# Nanobody mutations against a bacterial 2-deoxy-D-gluconate 3-dehydrogenase

The target was a bacterial 2-deoxy-D-gluconate 3-dehydrogenase, possibly just one domain of it. The site combined a β-strand with neighbouring, largely hydrophobic helices.

Target sequence: MRPDDISPLPLRGGAGGDTASKSGIGGLTKLLACEWAAKGINVNAIAPGYIATNNTAALQADETRNRQIMDRIPAARWGDPQDLGGAAVFLASDAAAYVQGHILAVDGGWLAR

Starting nanobody (VHH): EVQLVESGGGLVQPGRSLTLSCAASGFTFSDYWIGWYRQAPGKQRELVAAIFITILISADSVKGRFTISRDNAKNSIYLQMNSLRPEDTALYYCAIEELRTEDGELVLSPTYWGQGTQVTVSS

All structures and binding changes here came from a model's prediction of each complex, and none was measured. Numbering is sequential along each chain and follows no antibody scheme.

At the start, the binder's CDR2 ran alongside the target strand, with T54, L56 and S58 making backbone hydrogen bonds to target I46, N44 and N42. CDR3 covered the helix bearing target L32, E35 and W36. Each mutant was built on and compared with the reference, meaning the best design so far.

## I53L

The binder was modified through I53L, and its predicted affinity held about steady. Either CDR2 side chain rested against target I25, suggesting some tolerance of shape there. The reference stayed unchanged.

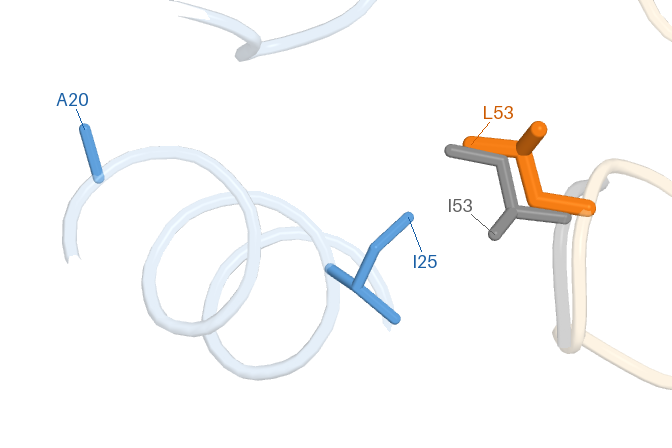
I53L beside target A20 and I25, with the old side chain gray, the new one orange and target residues blue. Dashes in these pictures mark polar contacts in a single prediction; the discussion ignores those that don't recur across predictions.

## L56F

L56F was predicted to make a far worse binder. The CDR2 leucine had paired with the backbone of target N44 and leaned on A88, whereas the mutant could not be placed reliably. The ring may have been too bulky.

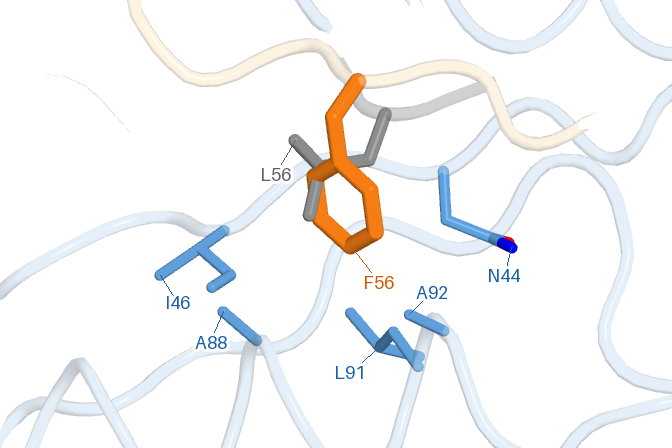
L56F among target N44, I46, A88, L91 and A92.

## T54L and L56H

Under T54L with L56H, the modelled interaction was strongly disfavoured. Binder T54 had hydrogen-bonded to target I46 and touched P48, while L56 met target A88. No dependable pose remained, and either the lost hydroxyl or the polar histidine could have been responsible.

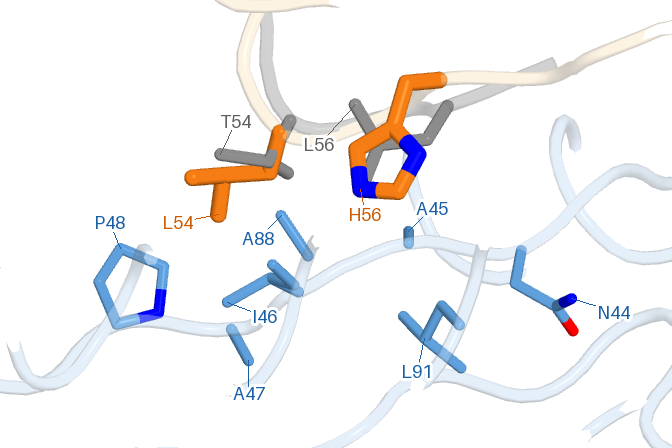
T54L and L56H laid onto the earlier pose, near target N44, I46, P48 and A88.

## S58K and A59L

With S58K and A59L in CDR2, predicted affinity fell sharply. Binder S58 had paired with target N42, and A59 had only grazed target G40 to N42. The larger side chains may have disturbed the pairing, but the complex was too uncertain to tell.

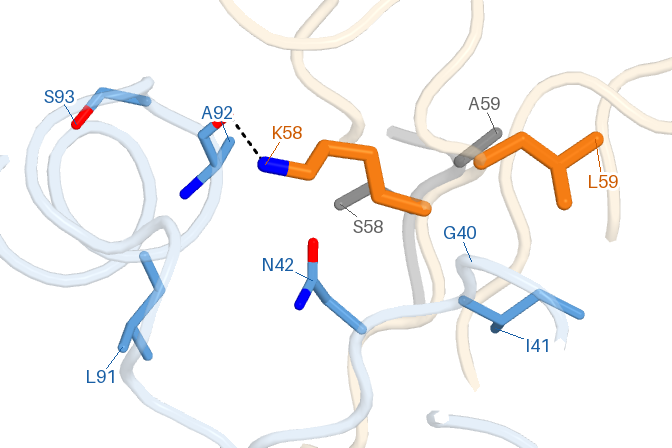
S58K and A59L near target G40, I41, N42 and A92.

## L106V

The prediction for L106V was a much worse binder. This CDR3 leucine had lain against target L31 and L32, its backbone hydrogen-bonding to E35 and W36. Valine gave no trustworthy pose, perhaps because its shorter, β-branched shape fitted the helix poorly.

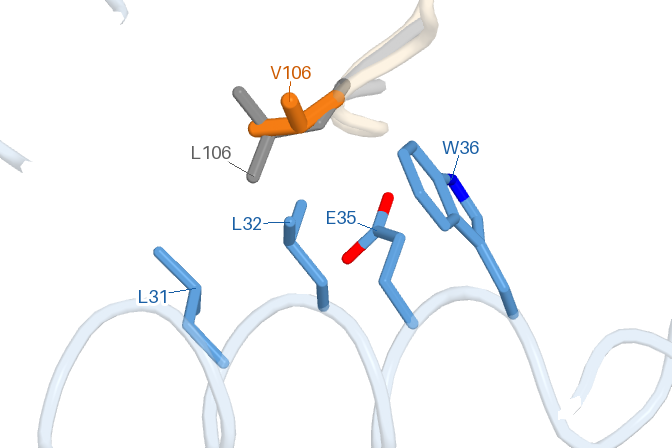
L106V laid onto the earlier pose, beside target L31, L32, E35 and W36.

## Y32K and T54V

Under Y32K with T54V, binding was predicted to be disfavoured. Y32 in CDR1 had touched target P10, and valine removed the hydroxyl of binder T54, next to target I46. Without a reliable pose, neither mutation could be singled out.

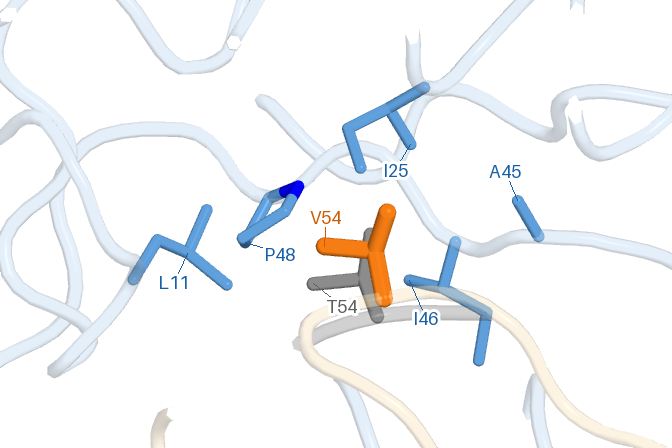
T54V near target I25, A45, I46 and P48.

## I55Y

I55Y altered CDR2, and computed affinity dropped steeply. The isoleucine had nestled against target I25 and L28, while the mutant found no convincing placement. A large aromatic ring probably did not fit there.

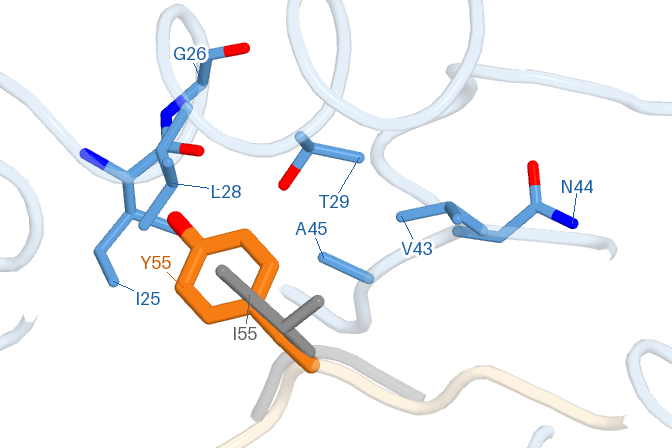
I55Y laid onto the earlier pose, among target I25, L28, T29 and V43.

## S58L

S58L came out as a probably better binder in the prediction. Leucine kept the backbone bond to target N42 and reached target A92, plausibly adding hydrophobic burial that serine could not offer. The pose shifted: binder K63 gained hydrogen bonds to target N42 and the A96 backbone, while binder D60 lost its bond to N42. This mutant became the reference.

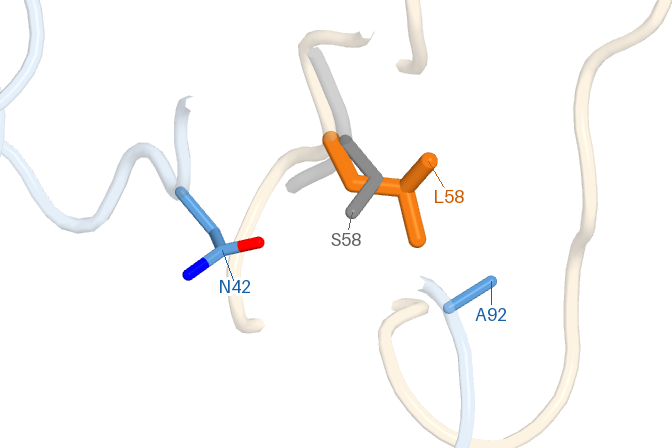
S58L with target N42 and A92.

## L56V

Under L56V, the predicted interaction was heavily disfavoured. In the new reference, the leucine touched target I46 as well as A88. Valine yielded no credible pose and may have been too short to span them.

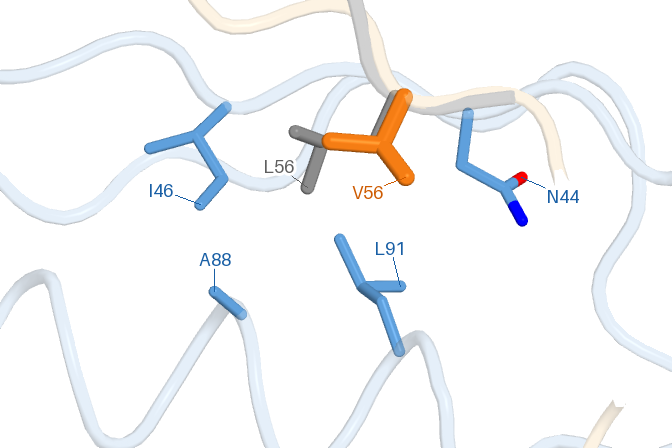
L56V laid onto the earlier pose, near target N44, I46, A88 and L91.

## L106V on the S58L background

The binder was again modified through L106V, and its expected affinity again fell sharply. The leucine had contacted target L31, L32 and E35, and the mutant could not be positioned reliably. S58L evidently did not compensate.

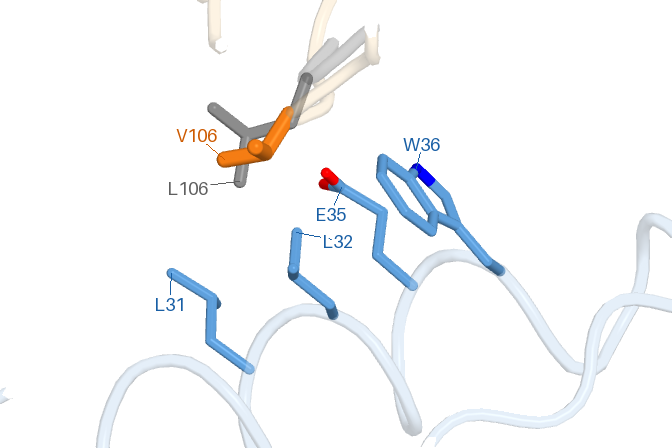
L106V overlaid on the earlier pose, with target L31, L32, E35 and W36.

## I55F

For I55F, the model pointed to a far worse binder. No clear arrangement replaced the isoleucine's contacts with target I25 and L28. Since phenylalanine lacks tyrosine's hydroxyl, ring bulk was the likelier problem in both mutants.

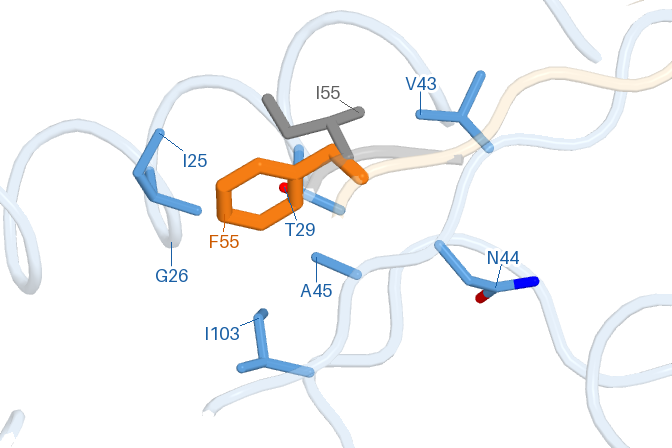
I55F laid onto the earlier pose, near target I25, T29, V43 and A45.

## L106I

Under L106I, modelled binding was strongly disfavoured. Leucine's seat on target L31, L32 and E35 gave way to an uncertain pose. Isoleucine matches leucine in size but branches like valine, so shape appeared to matter more than hydrophobicity alone.

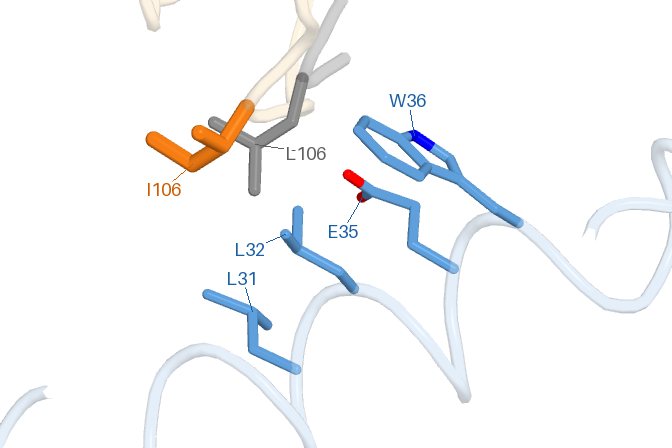
L106I laid onto the earlier pose, beside target L31, L32, E35 and W36.

## T54M

With T54M, predicted affinity fell. Methionine kept the backbone pairing and contact with target I46, but lost threonine's additional hydrogen bond to that backbone and its contact with P48. The pose shifted and binder F52 met target A20, apparently without making up the loss.

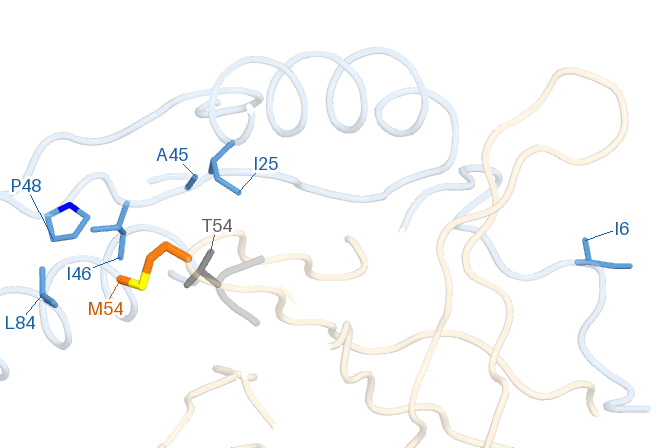
T54M among target I6, I25, I46 and P48.

## T101R

T101R was computed to be a better binder. The CDR3 threonine had made no lasting target contact, whereas arginine formed a salt bridge with target E35. Its length and positive charge likely suited that acidic spot on the helix. The mutation joined S58L in the reference.

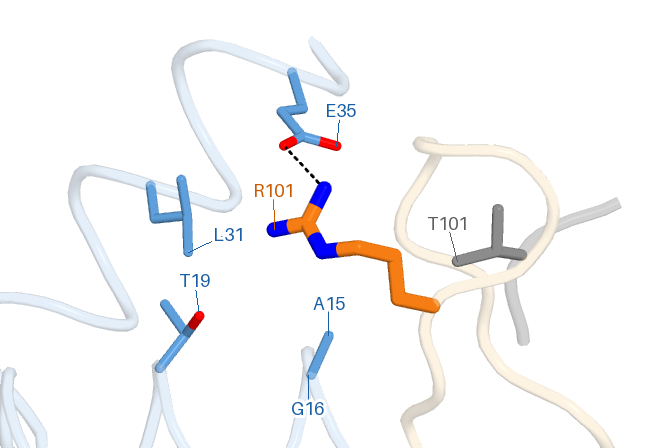
T101R near target T19, L31 and E35.

## L99D and R101Y

Under L99D with R101Y, interaction was predicted to be greatly disfavoured. Binder L99 had covered target L32 and W36, and R101 had paired with target E35. No reliable pose emerged. Putting a charge on a hydrophobic patch and removing the salt bridge were both plausible causes.

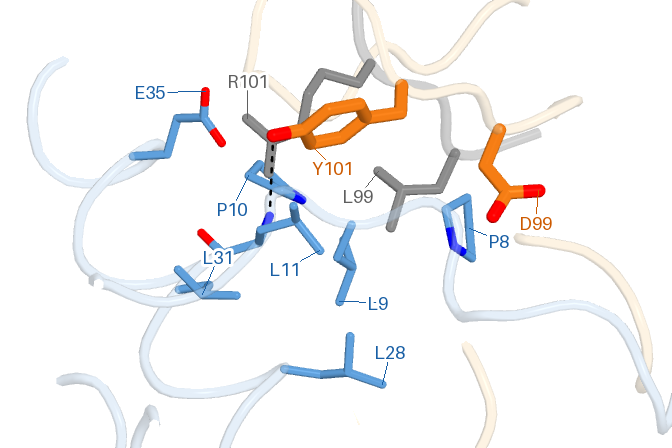
L99D and R101Y near target P10, L28, L31 and E35.

## I57A and E98K

The binder was changed through I57A and E98K, and its predicted affinity rose. In CDR2, I57 had pressed against target W36 and V43, which alanine only brushed. In CDR3, E98 had skimmed target R12, and lysine found no steady partner. These contacts did not explain the gain, and neither mutation was tested alone. Both were carried into the reference.

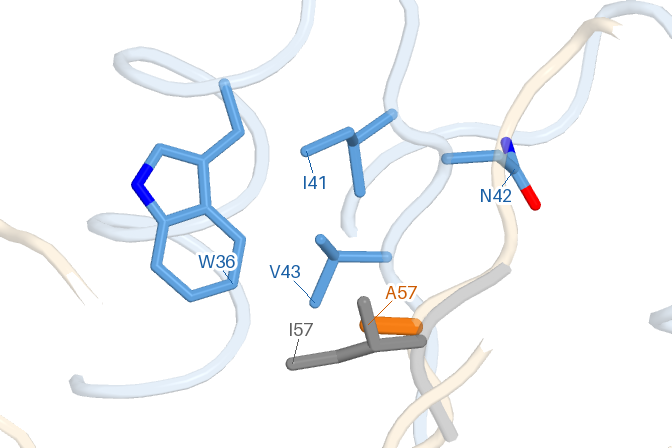
I57A with target W36, I41, N42 and V43.

## A59Y

The predicted verdict on A59Y was a worse binder. Tyrosine settled against target I41, which alanine had hardly reached. However, binder K63 lost its hydrogen bond to target N42 and its contact with A97, and binder L99 left target L28. Those losses may have outweighed the local gain.

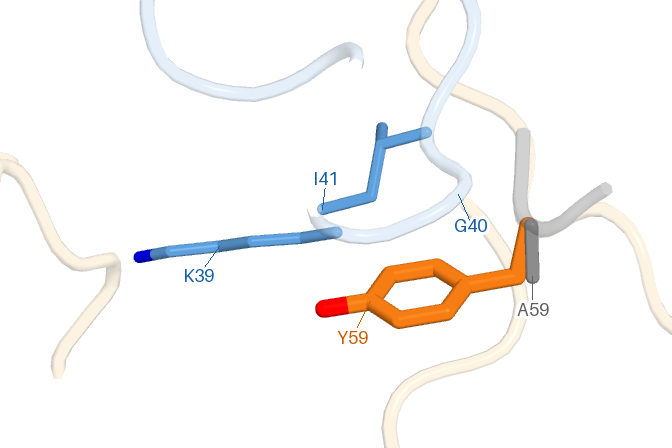
A59Y beside target K39, G40 and I41.

## L99F and E105Q

Under L99F with E105Q, computed binding was disfavoured. Phenylalanine kept target L28 but lost L32 and W36, while glutamine gave up the CDR3 salt bridge to target K39. Either could have hurt. Elsewhere, binder W33 and L47 gained contacts with target W36 and I41 respectively, while binder T67 and L106 lost their packing against target V89 and E35.

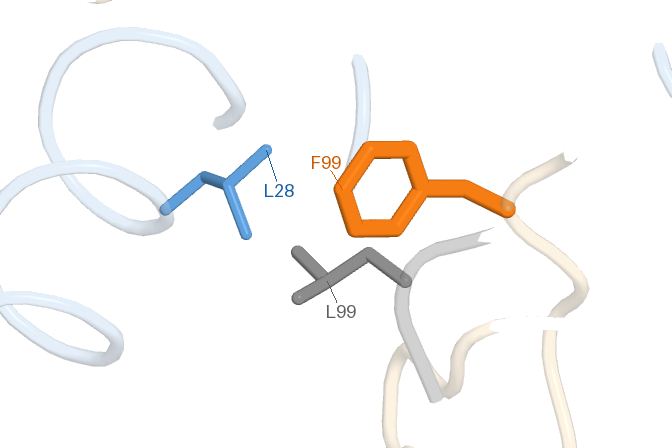
L99F beside target L28, with the old binder laid onto the new pose.

## L56I and L108D

With L56I and L108D, expected affinity fell. Isoleucine kept the backbone bond to target N44 but lost A88, and aspartate gave up the CDR3 leucine's contact with target W36. The pose shifted, adding contacts with target I41, A45 and, through binder A57, W36. Binder T67 came away from target V89 and A92, and binder L99 from target L28. Lost hydrophobic contact at either mutated position could explain the decline.

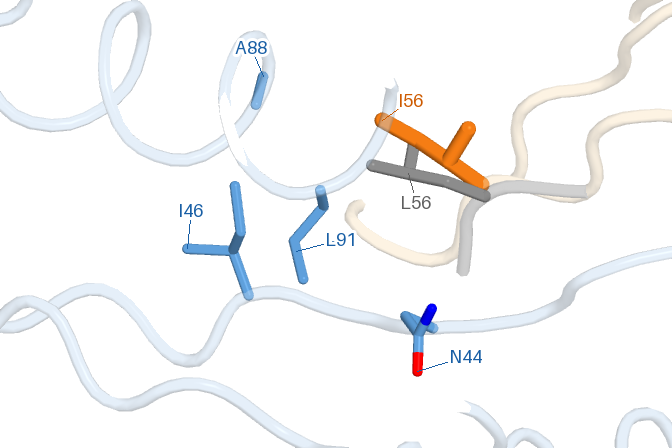
L56I near target N44, I46, A88 and L91.

## The final design and what the target wants

The best design carried I57A, S58L, E98K and T101R. It was predicted to bind far better than the start, with a confidently modelled interface.

Final sequence: EVQLVESGGGLVQPGRSLTLSCAASGFTFSDYWIGWYRQAPGKQRELVAAIFITILALADSVKGRFTISRDNAKNSIYLQMNSLRPEDTALYYCAIEKLRREDGELVLSPTYWGQGTQVTVSS

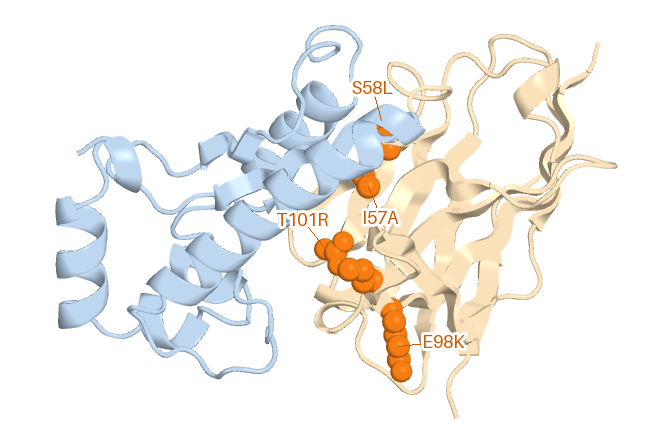
The whole final complex, with the target pale blue, the binder pale orange and side chains that differ from the start as orange spheres.

The predictions favoured a CDR2 that pairs with the target strand through binder positions 54, 56 and 58. They preferred threonine at 54 for its extra hydrogen bond, and leucines at 56 and 58 against target A88 and A92. Binder position 55 did better with isoleucine than with aromatics, while 53 accepted isoleucine or leucine. A57 and K98 were supported only as a pair.

In CDR3, they favoured leucines at 99, 106 and 108 over the patch around target L32 and W36, flanked by binder R101 and E105 pairing with target E35 and K39.

They argued against aromatics at binder positions 55, 56 and 59, methionine at 54, valine at 56 and β-branching at 106. Aspartate at 99 or 108 also looked worth avoiding, although that evidence came only from double mutants.